The binder covers a patch of its target where β-strands lie beside a helix and adjoining loops, presenting a mix of aromatic, aliphatic and charged side chains. The target is a putative competence-damage inducible protein from the Asgard group, and the binder is a nanobody.

Target sequence: MKDNKRVASILLEKNWTVSTAESCTGGLLAHTITNASGSSNYFSNGYITYSDEAKMQELNIPKDAIEEFSSYSGKVAELMAEEVRKKSHSTFGIATTGIAPPGDSSSSFPTGTIFIGISTANKLEHFEFFLRNKSRKRFKRKVVKLALNLLREIVTEQMSKKT

Starting nanobody: EVQLLESGGGLVQPGGSLRLSCAASGRTSNILSMAWFRQAPGKERELVSEIDPINVTDYADSVKGRFTISRDNSKNTLYLQMNSLKPEDTAVYYCNARKRVGYGVVEYWGQGTLVTVSS

Computed backbone of the complex, before any changes:
């Protein structure tokens, strides 16, 4: 995957690190990040916070934020990314949350809803997407593709500031 | 509230090229994806290509390497560059957008533009 190779190259060169907080991707983002050679130099941990309780316990996500915004939200994605970055002492934090097929009947959001959060020392932001795919595996792969593209953009932008 | 208008279809010989355009107007904020679909006679409508808000693209296997989706945000216009056209590319091509409205996702379609590839 060319985005992952580019990200790995920059992180190694700059001695930068990344951490992950995953819900809907179930660990596939961390798996993909660690496929690149030398990944132990820039990736030490990731969290799989697959339930709301796990988000609260492991990443200290406020219960009020989940109640007000839903765990399927830009706000919760941002909080997940920020908390994993702080807990891991990494340069970048990235989070994935969304509604994978076959869906969540208790949610007002439709199946295919995706939020990706990104945290740096200077940025906290989220991105929303919607996936047309019907397969759970294709959903996870697409979210990882989007997450790595966003990570490539952020690390490239950060590299330009330091030059 | 979103209106999509396709143009650029026509008759072309095999191996030729066409560029389709889709002008988007109306309330175009919060679009989560735009896409090209096509429907050949006697077949179901199929996804040809899709582009998301950060310009990550996907293509049907049958068009990879020949078709390129792109957009110009300043003109609210989606494009499909079609090269090396084959008779099996003959279809009505539709522009599609999906937009967040409240908790839901609303889908918008254009009227379609016909592409005929024939010698």
């Amino acid at each position: 995957m060319k985005d992952n190779k580019r990200v790995a190259s920059i992180l190694l060169e700059k001695n930068w690190t990344v951490s992950t907080a995953e819900s809907c991707t179930g660990g596939l983002l961390a798996h993909t990040i660690t496929n690149a050679s030398g990944s132990s130099n820039y990736f030490s941990n990731g969290y799989i916070t697959y339930s709301d309780e796990a988000k609260m316990q492991e990443l200290n996500i406020p219960k009020d934020a989940i109640e007000e915004f839903s765990s399927y939200s830009g706000k919760v994605a941002e909080l997940m990314a920020e908390e994993v970055r702080k807990k891991s002492h990494s340069t970048f934090g990235i989070a994935t949350t969304g509604i994978a097929p076959p869906g969540d009947s208790s949610s007002s959001f439709p199946t295919g809803t995706i939020f990706i959060g990104i945290s740096t020392a200077n940025k906290l932001e989220h991105f929303e997407f919607f996936l047309r795919n019907k397969s759970r595996k294709r959903f996870k792969r697409k979210v990882v593709k989007l997450a790595l593209n966003l990570l490539r953009e952020i690390v490239t932008e950060q590299m330009s500031k330091k030059t | 509230e979103v209106q999509l208008l396709e143009s650029g279809g026509g008759l072309v010989q095999p191996g030729g090229s066409l560029r389709l355009s889709c002008a988007a107007s109306g309330r175009t904020s919060n679009i989560l994806s735009m896409a090209w679909f096509r429907q050949a006679p006697g077949k179901e409508r199929e996804l040809v290509s899709e582009i998301d808000p950060i310009n990550v693209t996907d293509y049907a296997d049958s068009v990879k390497g020949r078709f390129t989706i792109s957009r110009d945000n300043s003109k609210n216009t989606l494009y499909l560059q079609m090269n090396s056209l084959k008779p099996e590319d003959t279809a009505v091509y539709y522009c599609n957008a999906r937009k967040r409205v409240g908790y839901g996702v609303v889908e918008y379609w254009g009227q379609g533009t016909l592409v005929t590839v024939s010698s």

None of these binders has been made or tested, so all structures and binding effects are predictions. Residues are numbered sequentially along each chain, without an antibody numbering scheme. Each step makes one or more changes to the current lead, initially the starting nanobody, and is compared with it.

## Step 1: L32R

In the binder's CDR1, L32 rests against the target's strand residues E128 and F130. With L32R, the design is predicted to bind worse, and the change is dropped. No reliable bound structure emerges. Arginine could in principle pair with E128, but leucine probably makes a better nonpolar partner for the F130 ring.

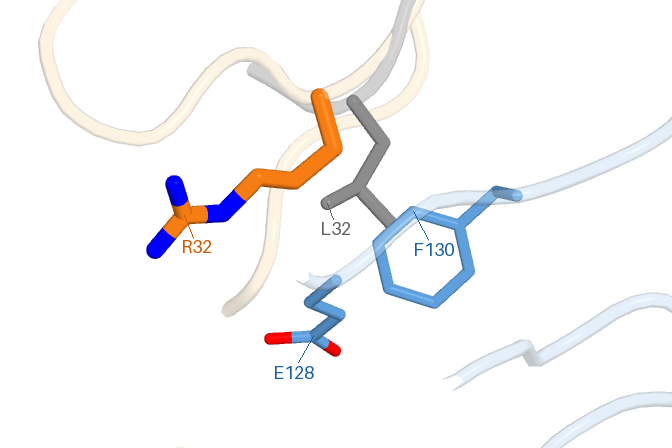
L32R beside target E128 and F130, with the old side chain in gray, the new one in orange and target residues in blue. Throughout, dashed lines are the polar contacts of just the one model drawn; only those that persist from model to model count as bonds in the text.

## Step 2: N96Q

N96Q lengthens a CDR3 side chain that forms a hydrogen bond with R132, in a target loop. Predicted affinity decreases, so N96 stays. The variant's placement is uncertain, but since both residues carry an amide, the extra methylene may spoil the geometry of that bond.

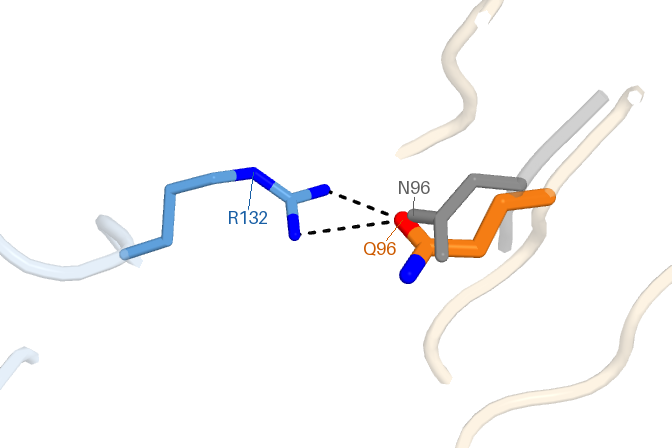
N96Q next to target R132.

## Step 3: I54Y/V105L

The binder's I54, in CDR2, nestles between strand and helix against target F129, L146, N149 and L150, while V105 in CDR3 touches target F130. Enlarging both with I54Y/V105L has a strongly negative predicted effect, and neither change is kept. There is no dependable pose to inspect. Crowding is plausible at either site.

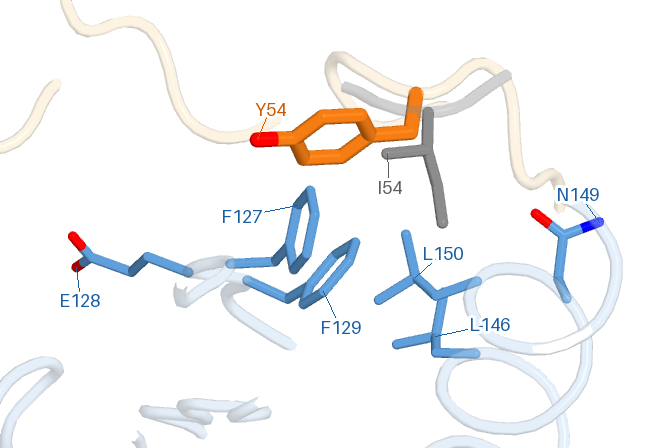
I54Y among target residues including F129, L146, N149 and L150.

## Step 4: R100W

R100W replaces a CDR3 arginine that lies against target F109 and forms a salt bridge with target E128. The variant ranks far lower, leaving the current lead in place. Its binding mode is unresolved. Tryptophan could still meet an aromatic ring, but it has no charge to offer E128, which likely contributes to the loss.

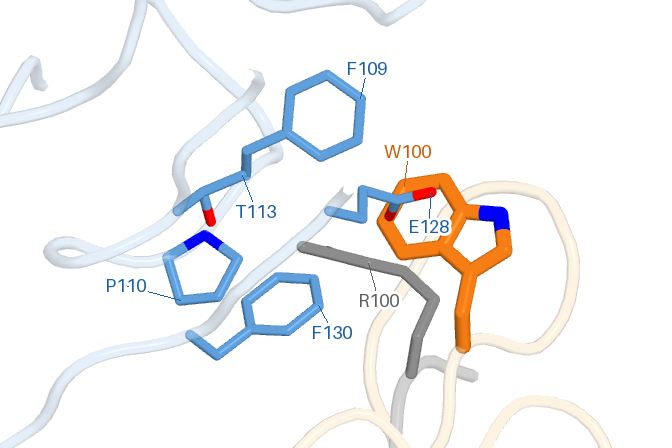
R100W with target F109, P110, T113, E128 and F130.

## Step 5: E50L/T57R/Y103M

In CDR2, E50 pairs with the charge of target R132, and T57 makes a backbone hydrogen bond with target K145. In CDR3, Y103 leans on target S108 and F109. E50L/T57R/Y103M is predicted to bind much worse and is discarded. Without a trustworthy complex, one can only infer that removing an acid and adding an arginine suits this basic surface poorly; losing the aromatic ring may also matter.

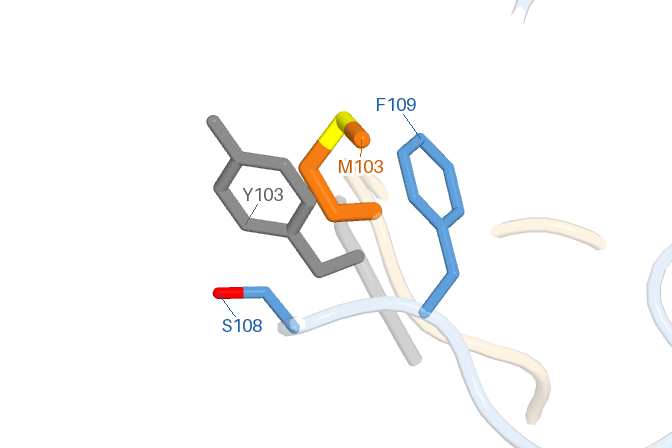
Y103M near target S108 and F109, with the variant overlaid on the current lead's pose.

## Step 6: P53L/R100N

P53L/R100N alters a CDR2 proline touching target F129, along with the arginine that meets target F109 and E128. Predicted affinity decreases sharply, and the pair is set aside. The new contacts cannot be assigned. Asparagine lacks arginine's reach and charge, a reasonable explanation, although P53L may share the cost.

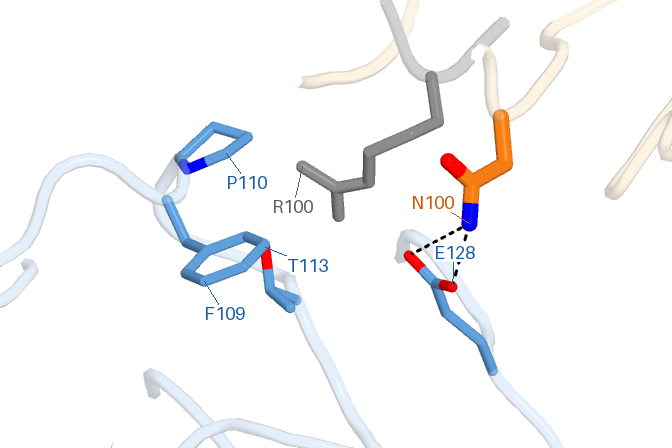
R100N facing target F109, P110, T113 and E128.

## Step 7: A35V/R100L/Y103F

The binder's A35 only grazes target R132, while its R100 and Y103 together engage target S108, F109 and E128. A35V/R100L/Y103F makes all three more hydrophobic. This design ranks far lower and is not retained. No convincing pose is found, and the missing partner for E128 is again a suspect.

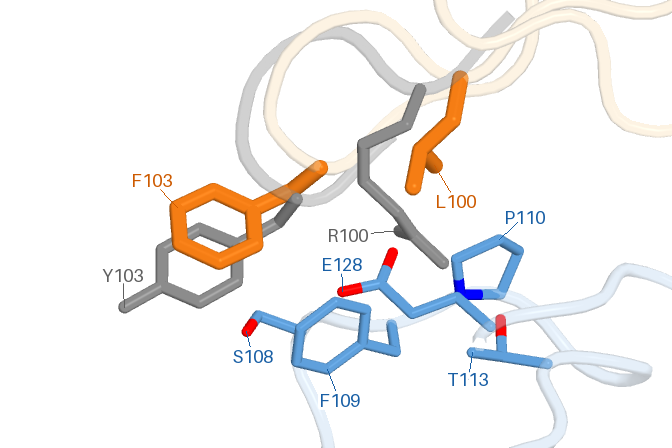
Y103F and R100L with target S108, F109, P110, T113 and E128.

## Step 8: I54F/R100Y/Y103F

I54F/R100Y/Y103F puts rings in place of the isoleucine beside target F129 and the arginine paired with target E128, and removes a hydroxyl from the tyrosine on target S108 and F109. The predicted effect is strongly negative, so the starting nanobody remains the current lead. The complex is poorly defined. Bulk at 54 and lost charge at 100 could both contribute.

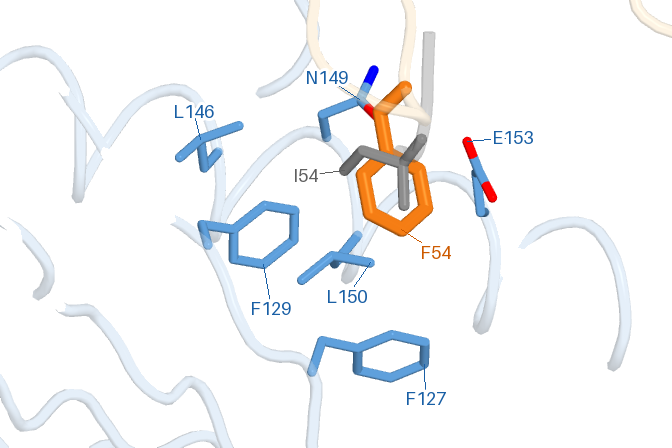
I54F amid target F127, F129, L146, N149, L150 and E153.

## Step 9: D52N/P53T

The CDR2 neighbours D52 and P53 both contact target F129. D52N/P53T removes a charge from one and a backbone constraint from the other. The variant ranks higher and becomes the current lead.

N52 still touches F129, whereas T53 only brushes target E128 and F129. The binder's S33 loses a hydrogen bond to target R132, and its I54 leaves target L146, now resting on F127, F129 and L150. These contacts do not explain the gain, and neither change can be credited alone.

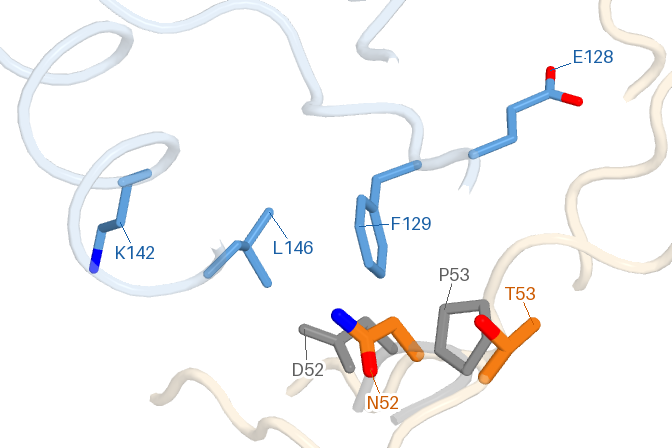
D52N and P53T with target E128, F129, K142 and L146.

## Step 10: I54L/D58Q/Y103W

I54L/D58Q/Y103W reshapes the isoleucine against target F127, F129 and L150, neutralizes a CDR2 aspartate paired with target K142, and enlarges the ring on target S108 and F109. Predicted affinity decreases greatly, and the changes are dropped. With no reliable pose, the lost salt bridge and a poorer steric fit remain competing explanations.

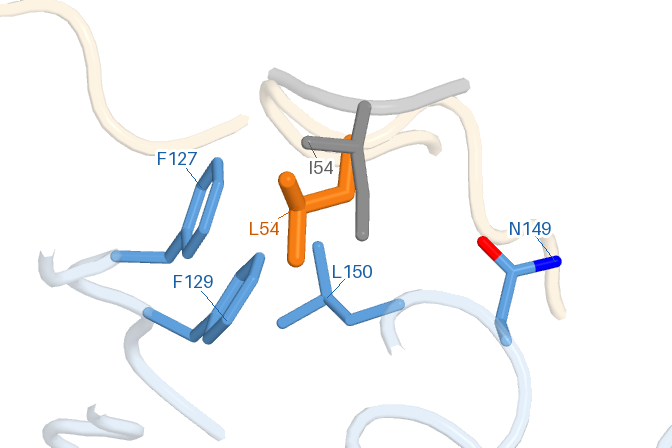
I54L near target F127, F129, N149 and L150, with the variant superimposed on the current lead's pose.

## Step 11: L32N/N96G/Y103I

In the current lead, L32 touches target E128, N96 hydrogen-bonds to target R132, and Y103 covers target S108 and F109. After L32N/N96G/Y103I, the binder is predicted to bind much worse, so all three residues stay as they were. Its position on the target is unclear. Glycine cannot supply a side-chain hydrogen bond, and the other changes may give up useful packing.

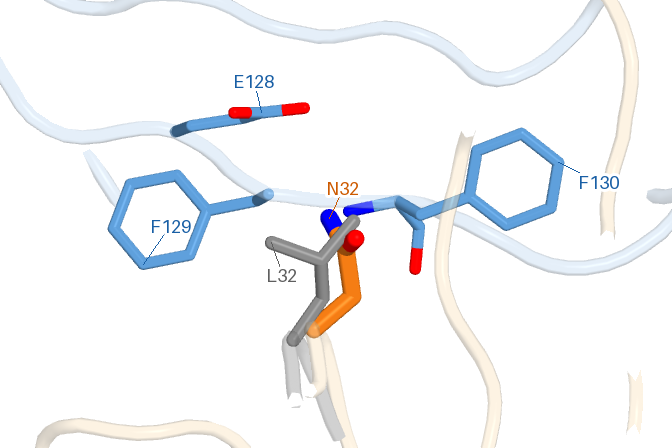
L32N beside target E128, F129 and F130, with the variant placed in the current lead's pose.

## Step 12: T57R/N96W/R98Y

The binder's R98, in CDR3, lies against target F130 and R132, close to the latter's positive charge. T57R/N96W/R98Y replaces it together with the residues that hydrogen-bond to target K145 and R132. The combination ranks far lower and is abandoned. No clear binding mode emerges; tryptophan may be too large at 96, and R57 may be repelled by the target's lysines.

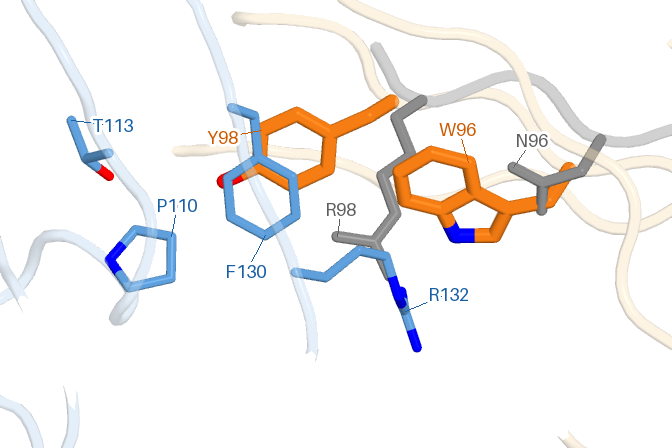
R98Y and N96W with target P110, T113, F130 and R132.

## Step 13: R98L

R98L changes only that arginine, putting a neutral, aliphatic side chain beside target F130 and R132. Predicted affinity increases greatly, and the current lead now carries D52N/P53T/R98L.

L98 touches both of the same target residues, and the binder's S33 regains its hydrogen bond to R132. The likely reason for the gain is that leucine preserves the packing while removing repulsion between two arginines. A residue can make close contacts and still carry an unfavorable charge.

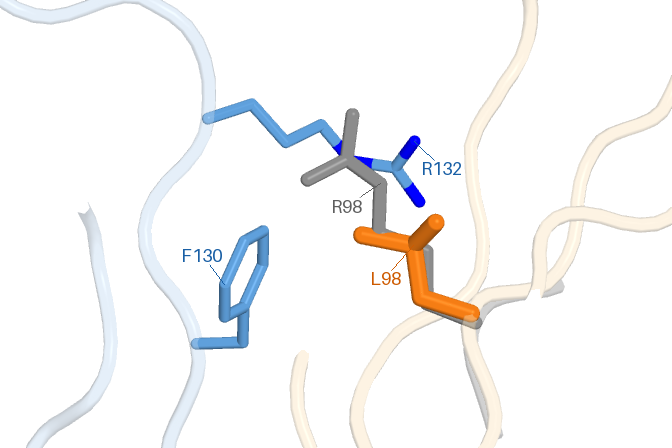
R98L against target F130 and R132.

## Step 14: N52V/D58R/L98Y

The binder's N52 contacts target F129, D58 now pairs with target K134 and K142, and L98 meets target F130 and R132. For N52V/D58R/L98Y, the predicted effect is strongly negative, and the current lead stands.

V52 reaches target F129, L131 and L146, and Y98 keeps leucine's partners, but R58 merely skims target R132, N133 and K142. The binder's I54 also loses target F129 and L150. Reversing a charge beside two lysines is a likely cost, though the shifted CDR2 packing or the tyrosine could contribute.

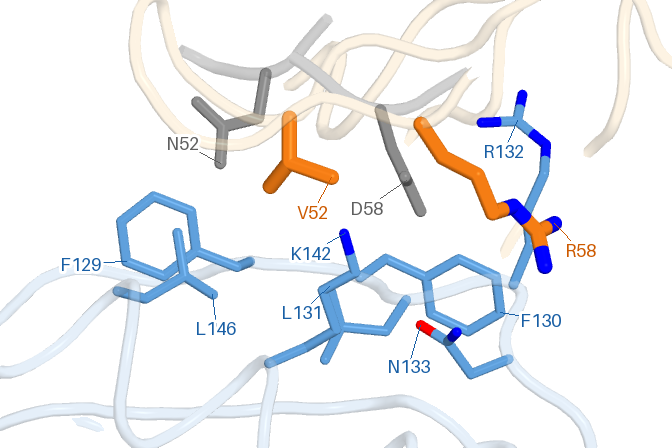
N52V and D58R with target residues including F129, L131, R132, K142 and L146.

## Step 15: L32W/T53V/Y103H

L32W/T53V/Y103H changes the leucine on target E128 and F130, the threonine lightly touching target E128 and F129, and the tyrosine on target S108 and F109. The design is predicted to bind much worse and is not kept.

W32 contacts F129 and F130, V53 rests on F129, and H103 hydrogen-bonds to S108 while retaining F109. However, the binder's E107 loses its salt bridge to target R132. Accommodating the new side chains may shift the binder at the expense of that interaction.

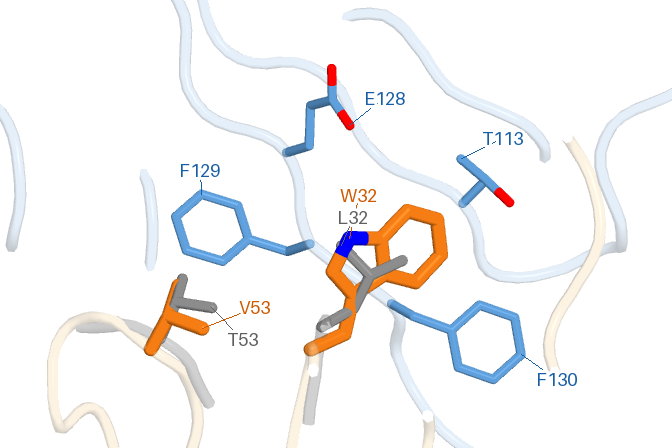
L32W and T53V with target T113, E128, F129 and F130.

## Step 16: S29D/N52D/G104P

Neither S29 in CDR1 nor G104 in CDR3 contacts the target consistently, while the binder's N52 touches target F129. S29D/N52D/G104P alters the first two and restores the original aspartate at 52. The predicted effect is positive, making this the current lead.

D29 and P104 also lack stable contacts, and D52 stays on F129. Elsewhere, the binder's I54 recovers target L146, and its R100 gains a hydrogen bond to target T113. Proline may stiffen CDR3, and the added acids may complement the basic surface, but their contributions cannot be separated.

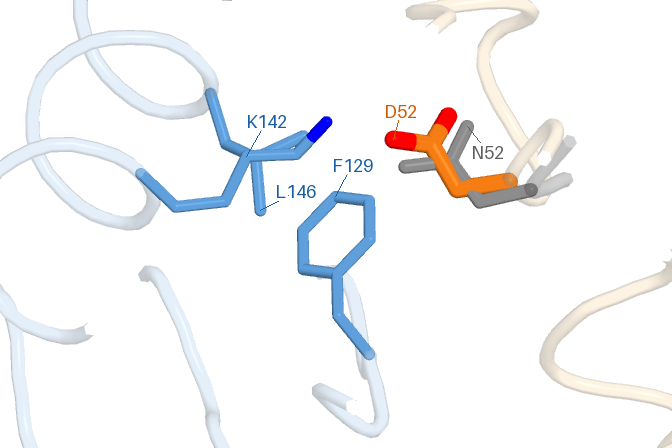
N52D near target F129, K142 and L146.

## Step 17: R100W

R100W is now made in a design whose arginine engages target F109, T113 and E128. The variant ranks far lower, and R100 is retained. W100 makes only glancing contact with E128, and the binder's L32 loses that residue too. As in step 4, a large ring seems unable to replace arginine's charge and hydrogen bonding.

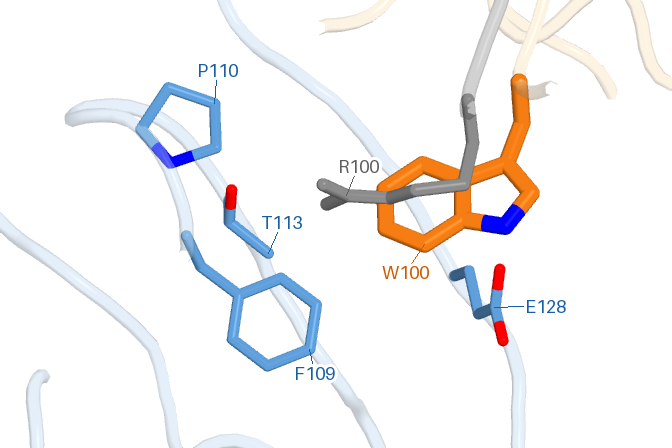
R100W beside target F109, P110, T113 and E128.

## Step 18: L98K

L98K puts a positive charge in place of the leucine against target F130 and R132. Predicted affinity decreases steeply, so leucine stays. K98 touches the same residues, which points to repulsion from R132 as the likely cause, in agreement with step 13.

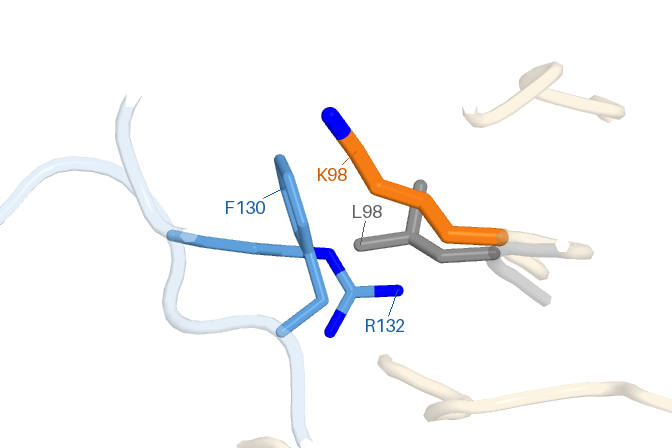
L98K against target F130 and R132.

## What this target wants from a binder

The best design overall comes from step 16. It differs from the start by S29D/P53T/R98L/G104P, ranks far higher, and has a confidently predicted interface.

Final nanobody: EVQLLESGGGLVQPGGSLRLSCAASGRTDNILSMAWFRQAPGKERELVSEIDTINVTDYADSVKGRFTISRDNSKNTLYLQMNSLKPEDTAVYYCNALKRVGYPVVEYWGQGTLVTVSS

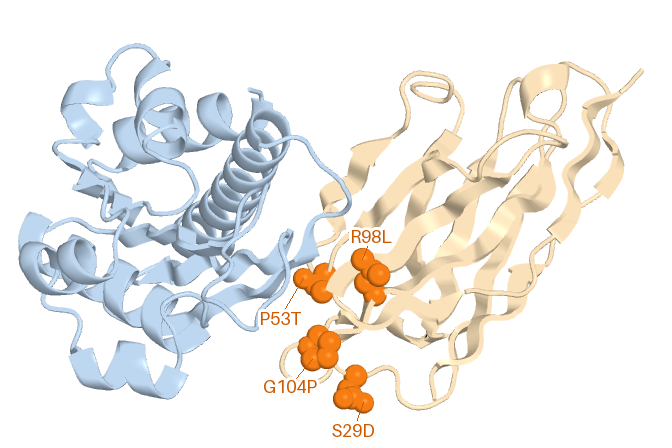
The whole final complex, with the target in pale blue, the binder in pale orange and side chains that differ from the start as orange spheres.

Around the target's basic loop, the predictions favor acids and short polar side chains. The binder's S33 and N96 hydrogen-bond to target R132, its E50 pairs with R132 and K134, and its D58 pairs with K134. Binder position 98 does best with leucine, the clearest single gain. Positive charge is favored at binder position 100, where arginine spans target F109, T113 and E128.

On the nonpolar surface, the predictions favor moderately sized aliphatic residues: binder I54 and V56 against the helix around target L146, and binder L32 and V105 against target F130. The binder's Y103 supplies a ring against target S108 and F109. Evidence at 54, 103 and 105 comes only from combined changes, and 56 is never varied.

The predictions argue against positive charge at binder positions 32 and 98, a longer amide at 96, and replacing R100. Less directly, they discourage removing the acids at 50 and 58 or putting an aromatic ring at 54.